# Interface edits in a minibinder against ketol-acid reductoisomerase

The binder covers a mixed surface on the N-terminal Rossmann domain of ketol-acid reductoisomerase (NADP+) from Methanocorpusculum labreanum: an aromatic patch, an acidic edge, a lysine-bearing loop and a nonpolar stretch.

Target sequence: MEKYHETDADLKDLSGKTIAVIGYGSQGRGQSRNLKDSGLNVIIGIRAGKSRDLAKSDGFETYDVAEAAKKGDVIMILVPDENQAAVYKAEIMPYLTENKCLMFSHGFNIHFGQIVPPANVDVIMVAPKGPGHMVRRTYEEGKGVPALIAIEQDHTGNAKKLALAYAKGIGATRAVVLET

Starting 94-residue binder: GREEEEAWKAKWKLMKAYLGKELKMIKELLKQVEDKKFKKKMEKTLERIRKRINREPKSKEESNKRFEEVYEALDKAYLMIWLQVKEEEKRRNQ

Modelled complex:
Amino acid sequence: MEKYHETDADLKDLSGKTIAVIGYGSQGRGQSRNLKDSGLNVIIGIRAGKSRDLAKSDGFETYDVAEAAKKGDVIMILVPDENQAAVYKAEIMPYLTENKCLMFSHGFNIHFGQIVPPANVDVIMVAPKGPGHMVRRTYEEGKGVPALIAIEQDHTGNAKKLALAYAKGIGATRAVVLET
Amino acid sequence: GREEEEAWKAKWKLMKAYLGKELKMIKELLKQVEDKKFKKKMEKTLERIRKRINREPKSKEESNKRFEEVYEALDKAYLMIWLQVKEEEKRRNQ
């Protein structure tokens, strides 16, 4: 299993890109706050409700899911697993245009064909191996939670650079990033 | 209906396989731990998780909730074990 650390990742590989995080539960909040503190451009895709209000209070621009997917260059799906395939099909897939990047924090839906992305996008797993509140807390302490990455589809030739930059943005390269 | 029940039960088999793969990865990491007391404690934790994976859910809603809860428990266990491995590496390098 290949290992990566801080010097293997460059946040500039995400510079100028909009990262749309879909969902604002524990992982969505933890990852988004870390990415923002790393200087990356993050928007939140989420329905109206308590979680949208929390994202706004944390300083994020929020949009309906479809609008966030349209605006995003990188779309990280962090809604609950039972909803991911339906949300993807209805609100994300129409906006997954050429060279965009679809991300997820575990491989179930991709691995078992519940989500089948278009061939002309990158598809990446970035899976922190820890609860979302620990992803945030360790980052604030100058540490990180280990993460797994997987390149499921590399249309642009840059998929691994994007995966490592995202992992660095959430603090995982401070601990270790493992490619699976 | 019966088709809906068959669908979520089929999906649960895939979820179960996925969680089992994650559990196996964590058990491999645990082998690196030297502290016998910690290792035994985590073995008990992982066995409780294995039992939750193997118990049949009674509904689609229960299966979905269990997937999320077990996945989070596996993440917590991974982090605890990883931190122990790193602490032990530090002590060996002193």
């Amino acid at each position: 299993m290949e290992k990566y650390h801080e010097t293997d990742a460059d946040l500039k590989d995400l510079s100028g890109k909009t990262i749309a995080v879909i969902g604002y539960g524990s992982q969505g909040r933890g990852q988004s706050r870390n990415l923002k503190d790393s200087g990356l451009n993050v928007i939140i895709g989420i329905r109206a409700g308590k979680s949208r209000d929390l994202a706004k209070s944390d300083g994020f621009e929020t949009y309906d899911v479809a609008e966030a997917a349209k605006k995003g260059d990188v779309i990280m799906i962090l809604v609950p697993d039972e909803n991911q395939a339906a949300v993807y099909k209805a609100e994300i897939m129409p906006y997954l245009t050429e060279n965009k990047c679809l991300m997820f924090s575990h491989g179930f839906n991709i691995h078992f064909g519940q989500i089948v992305p278009p061939a002309n996008v990158d598809v990446i797993m970035v899976a922190p191996k820890g609860p979302g509140h620990m992803v945030r807390r360790t980052y604030e302490e100058g540490k990180g939670v280990p993460a797994l990455i997987a390149i499921e589809q590399d249309h642009t030739g840059n998929a691994k650079k994007l995966a490592l930059a995202y992992a660095k943005g959430i603090g995982a390269t401070r601990a270790v990033v493992l490619e699976t | 209906g019966r088709e809906e029940e068959e669908a979520w039960k089929a999906k649960w088999k895939l979820m179960k396989a996925y969680l089992g793969k994650e559990l196996k990865m964590i058990k491999e990491l645990l082998k690196q731990v030297e502290d016998k007391k910690f290792k035994k404690k985590m073995e008990k934790t992982l066995e409780r998780i294995r039992k939750r994976i193997n118990r049949e859910p009674k509904s689609k809603e229960e299966s979905n909730k269990r997937f999320e809860e077990v996945y989070e428990a596996l993440d917590k266990a991974y982090l605890m074990i990883w931190l122990q491995v790193k602490e032990e590496e530090k002590r060996r390098n002193q």

Binder helix 1 lies across target F108 and F112, while helix 3 runs from target D81 and E82, past K129, to M134 and P146. All structures and binding changes here are computed by a model, and none is measured experimentally.

## K to L at position 11, M to W at 15, Y to I at 18

All three original residues touch target F108, and binder Y18 also reaches target H106, G107 and F112. The variant scores far below the start. The model cannot place it reliably, and no single edit can be blamed.

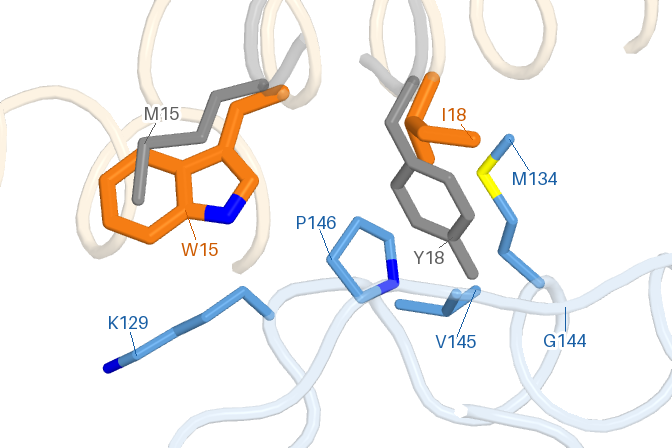
Y to I at position 18 and M to W at 15, with the earlier binder overlaid on the new pose, show old side chains in gray, new in orange, and target residues including K129, M134 and P146 in blue. Dashes in these pictures mark polar contacts in a single prediction; the text goes by what most predictions agree on, which may be fewer bonds.

## Y to F at position 18

Binder Y18 donates a hydrogen bond to the target G107 backbone. With phenylalanine, predicted binding is essentially unchanged, and the start remains the running best. The bond disappears but the packing stays, suggesting that the ring matters more than the hydroxyl.

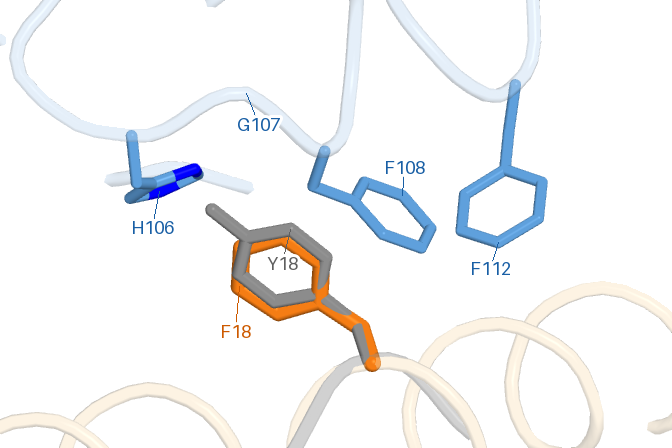
Y to F at position 18 appears beside target H106, G107, F108 and F112.

## K to M at position 11

Binder K11 rests against target F108. Methionine here is predicted to be strongly deleterious. No dependable pose emerges, though the similar size of the side chains suggests a role for lysine's charged tip.

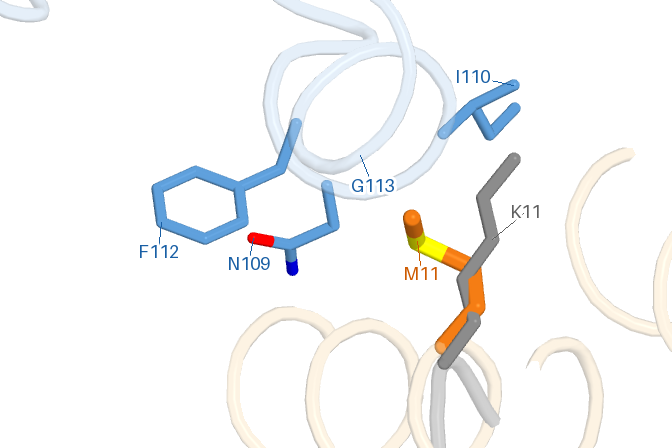
K to M at position 11, with the earlier binder overlaid on the new pose, appears near target N109, I110 and F112.

## Y to I at position 18

The ring of binder Y18 spans target H106, G107, F108 and F112. Predicted affinity decreases sharply with isoleucine. It touches target N109 instead, and binder L14 loses target F108 and F112. A short, branched side chain probably cannot seat helix 1 as a ring does.

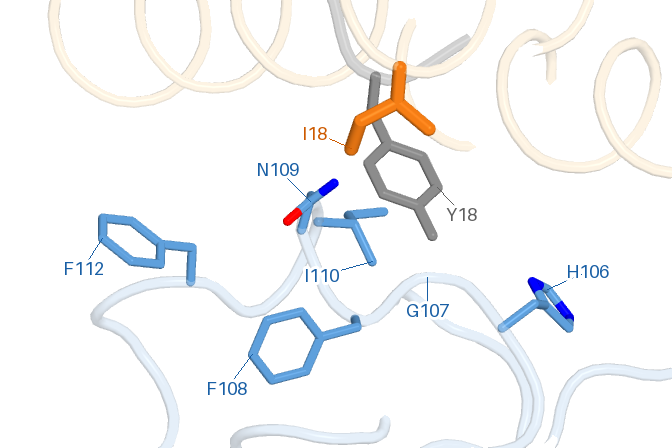
Y to I at position 18 is shown with target H106 through I110 and F112.

## N to Y at position 64

Binder N64 hydrogen-bonds to target E82. The variant scores below the start. Tyrosine still touches E82 without that bond, and binder F67 and E68 lose contacts with target D81, perhaps because the ring crowds this edge.

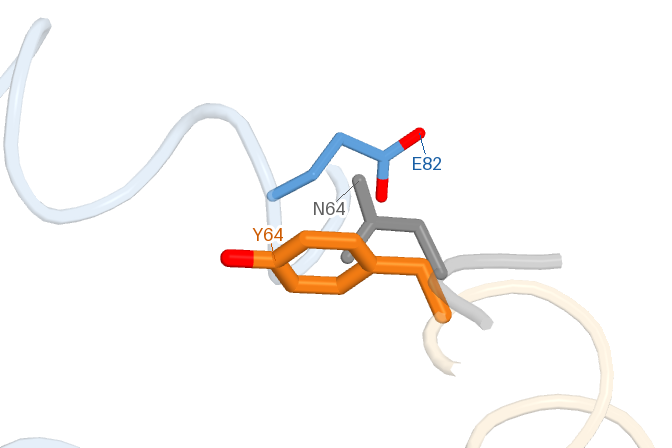
N to Y at position 64 appears beside target E82.

## D to N at position 75

Binder D75 lies against target K129 and G130, forming a salt bridge with the lysine. Predicted binding is improved by asparagine, and this variant becomes the running best. N75 keeps the packing and hydrogen-bonds to K129, while binder Y71 gains a bond to the target S105 backbone. A neutral amide may cost less to bury here than a carboxylate.

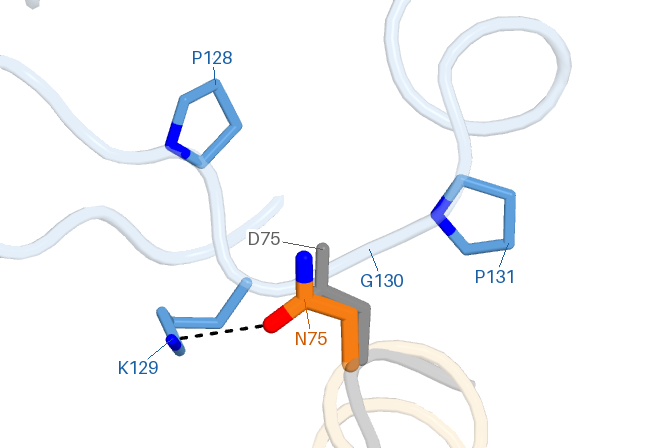
D to N at position 75 is shown with target P128 through P131.

## Y to M at position 18, E to V at 68, Y to T at 71

Binder Y18 covers the aromatic patch, E68 meets target P80 and D81, and Y71 meets target S105 and H106. By the model, the variant is much less likely to bind than the running best. Methionine retains only target F108, valine grazes the acidic edge, and threonine makes no lasting contact. The combined loss of packing is a plausible cause.

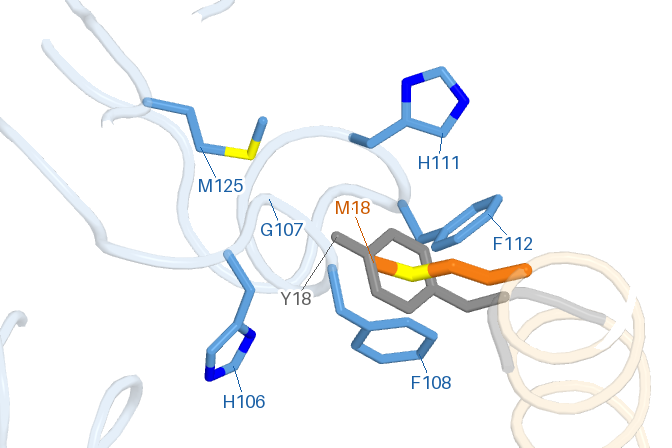
Y to M at position 18 appears near target H106, F108 and F112.

## Y to E at position 71

Binder Y71 leans on target H106 and bonds to the target S105 backbone. Glutamate reduces predicted binding. It only brushes target H106 and K129, and binder Y18 and F67 also lose H106, suggesting looser packing around the histidine.

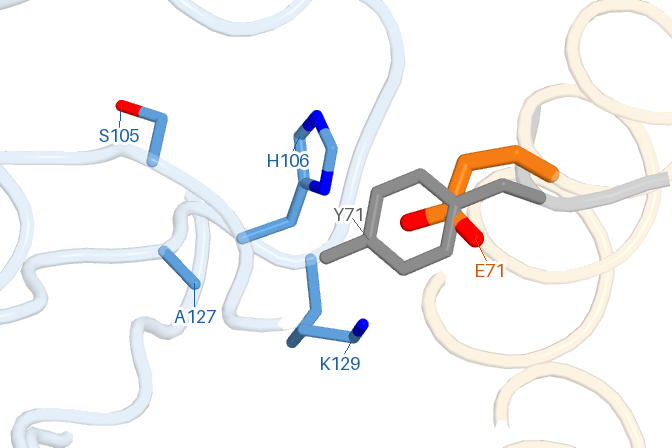
Y to E at position 71 is shown with target S105, H106 and K129.

## K to Y at position 11, M to V at 15, Y to N at 18

The original side chains all contact target F108. Together, the edits are predicted to be highly deleterious. The pose is too uncertain to interpret, although losing the charge at 11 and the ring at 18 echoes earlier single edits.

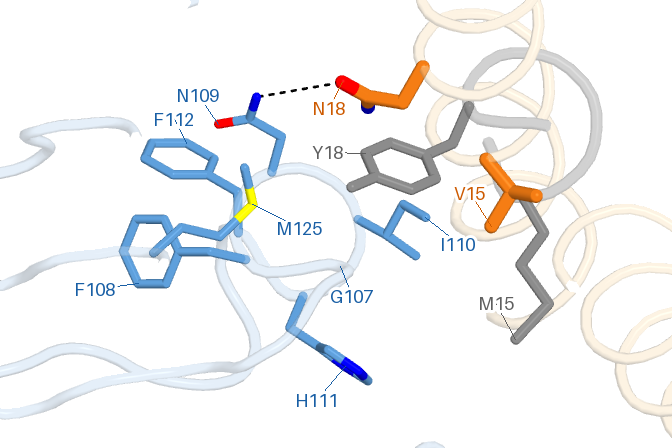
Y to N at position 18 and M to V at 15 appear near target G107 through F112.

## F to Q at position 67

Binder F67 nestles among target D81, H106 and F108. Predicted affinity decreases with glutamine. It merely skims D81, and binder Y71 loses its backbone bond. New polar contacts from binder K11 and N64 apparently do not compensate for the ring.

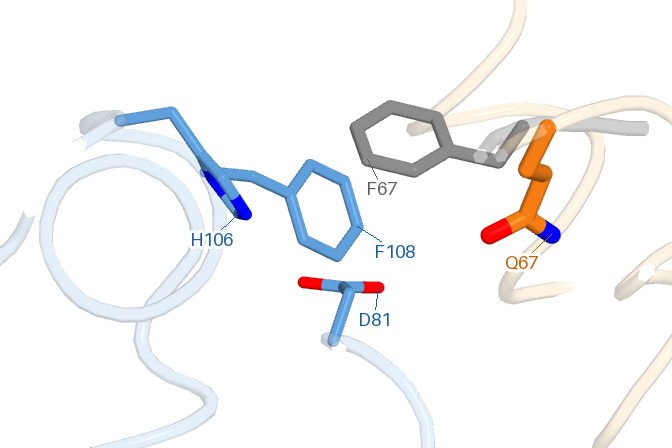
F to Q at position 67 is shown with target D81, H106 and F108.

## L to I at position 14

Binder L14 sits against target F108 and F112. The variant scores far below the running best. Isoleucine touches both rings too, so local contacts do not explain the drop. Its branching near the backbone might shift the binder, as helix 3 loses some packing at the acidic edge.

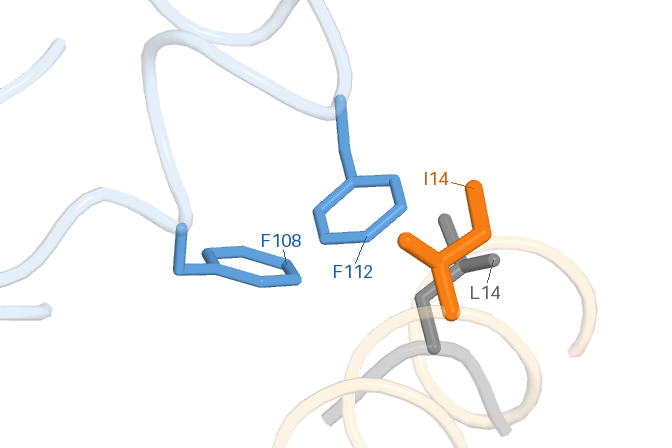
L to I at position 14 appears beside target F108 and F112.

## L to F at position 79

Binder L79 touches target G130, M134 and V145. Phenylalanine is predicted to be beneficial and joins N75 in the running best. It keeps those contacts and reaches target P146, probably filling the nonpolar stretch more fully.

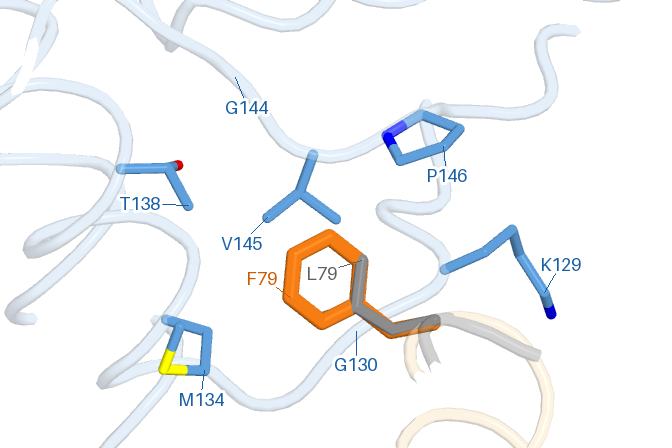
L to F at position 79 is shown with target G130, M134, V145 and P146.

## F to N at position 67

This edit replaces the binder ring that meets target D81, H106 and F108. Predicted binding is slightly reduced. Asparagine has no persistent target contact, but a new salt bridge from binder K11 to target D81 may soften the loss. That bridge also forms with glutamine at 67, so it cannot explain the milder result here.

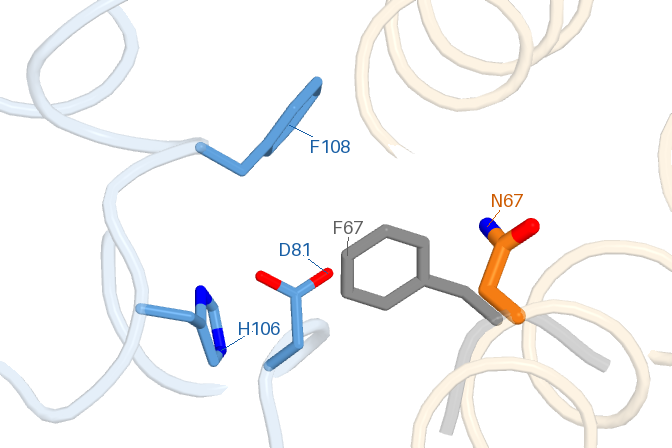
F to N at position 67 appears near target D81, H106 and F108.

## E to H at position 68

Binder E68 touches target P80 and bonds to the target D81 backbone, close to that residue's negative charge. Histidine is predicted to be neutral and is not retained. It scarcely reaches D81, so lost contacts and relieved repulsion may cancel.

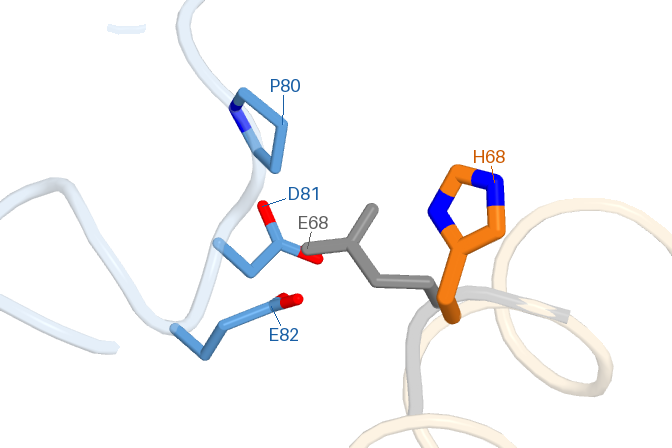
E to H at position 68 is shown with target P80, D81 and E82.

## W to F at position 82

Binder W82 covers target P146 and A175. With phenylalanine, the design is less likely to bind, by the model. The smaller ring touches both and adds target V176, so the contacts offer no clear cause. It may simply bury less surface.

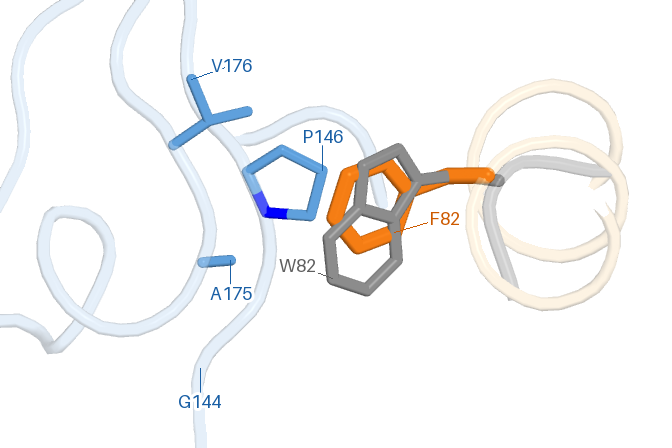
W to F at position 82 appears beside target P146, A175 and V176.

## G to S at position 1, K to E at 27, Y to K at 71

Binder G1 and K27 make no stable target contact, whereas Y71 meets target S105 and H106. The variant scores about level with the running best, which stays in place. Positions 1 and 27 remain unengaged. Binder K71 lies along target H106 and hydrogen-bonds to it, possibly offsetting the packing that binder Y18 and F67 lose there.

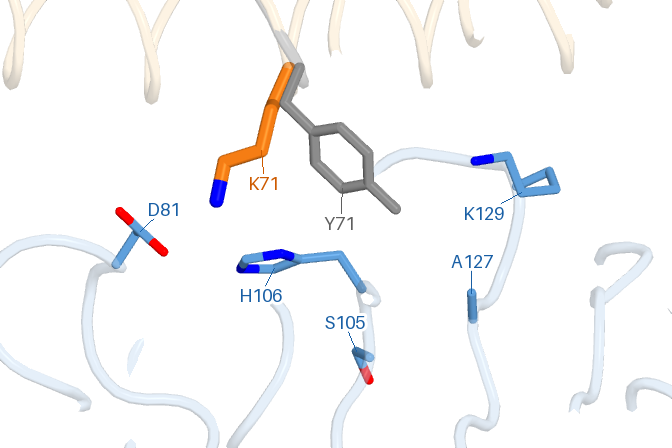
Y to K at position 71 is shown with target S105, H106 and K129.

## K to T at position 11

The long side chain of binder K11 lies on target F108. Threonine scores below it. That contact survives, but binder N64 and E68 lose hydrogen bonds at the acidic edge. Taken with the methionine variant, this suggests a preference for a long, positive side chain.

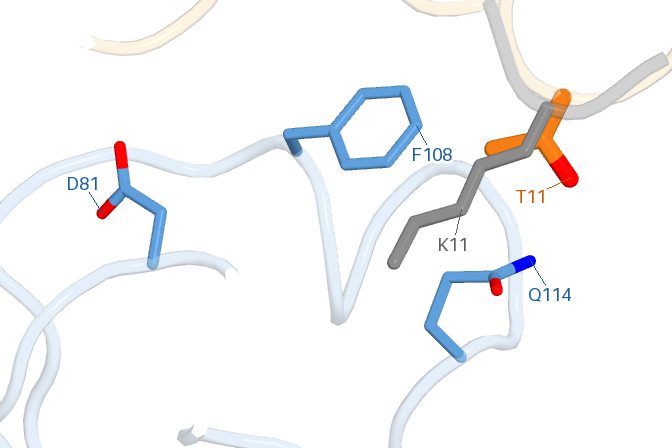
K to T at position 11 appears near target D81, F108 and Q114.

## Y to H at position 71

Binder Y71 contacts target H106 and the backbone of target S105. Histidine leaves predicted binding about unchanged and is not carried forward. It keeps the H106 packing without the backbone bond, implying that this bond is dispensable.

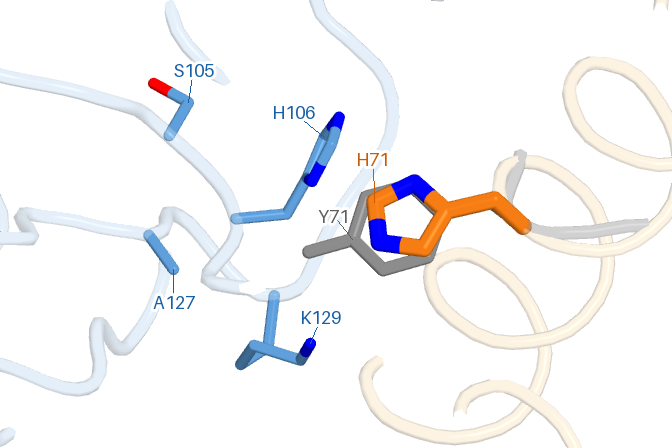
Y to H at position 71 is shown with target S105, H106 and K129.

## K to R at position 11, M to Y at 15, F to Y at 79

Binder K11 and M15 touch target F108, while F79 touches target G130, M134, V145 and P146. Predicted affinity increases, and all three edits enter the running best.

Arginine keeps the F108 contact, forms a salt bridge with target D81, and hydrogen-bonds to target N109 and Q114. Binder Y15 lies against F108 and bonds to D81. Binder Y79 keeps its predecessor's contacts except G130. The new polar links plausibly anchor helix 1, but no variant isolates any of these edits.

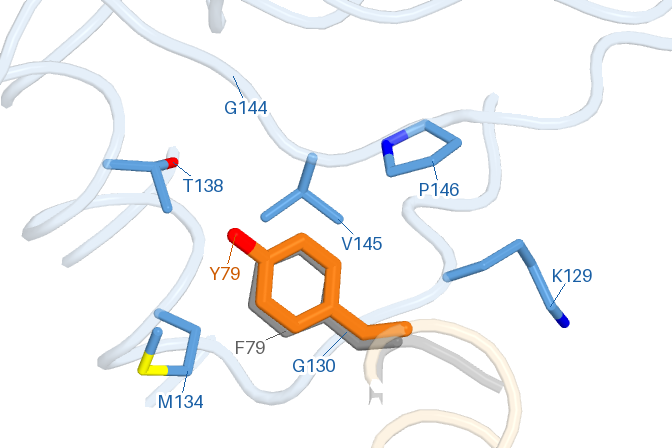
F to Y at position 79 appears beside target M134, V145 and P146.

## The final design and what the target favors

The overall best scores far above the start and has a confidently modelled interface. It carries K to R at position 11, M to Y at 15, D to N at 75 and L to Y at 79.

Final sequence: GREEEEAWKARWKLYKAYLGKELKMIKELLKQVEDKKFKKKMEKTLERIRKRINREPKSKEESNKRFEEVYEALNKAYYMIWLQVKEEEKRRNQ

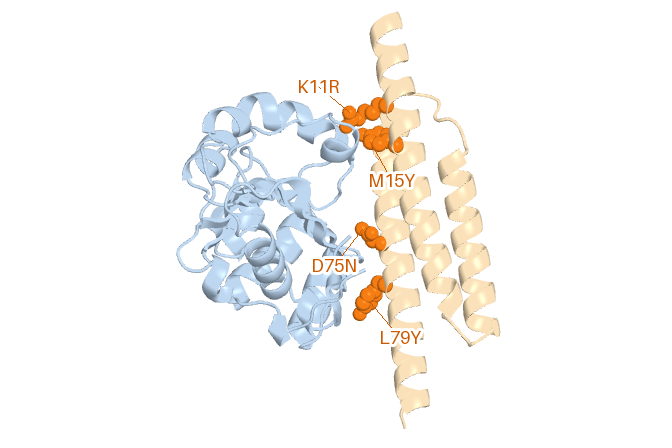
The final complex shows the target in pale blue, the binder in pale orange, and side chains that differ from the start as orange spheres.

On binder helix 1, the predictions favor leucine at 14 and tyrosine or phenylalanine at 18, both against target F108 and F112, with a long, positive side chain at 11. Arginine at 11 and tyrosine at 15 also reach target D81, although they are supported only as a set with tyrosine at 79.

On helix 3, they favor asparagine at 64 beside target E82, phenylalanine at 67, and a neutral amide at 75 beside target K129. Position 71 appears to need a side chain that rests on target H106, as tyrosine, histidine and lysine do. The nonpolar stretch around target P146 suits an aromatic ring at 79 and tryptophan at 82.

The predictions argue most strongly against isoleucine at 14 or 18 and methionine at 11. They also disfavor threonine at 11, tyrosine at 64, amides at 67, glutamate at 71 and phenylalanine at 82.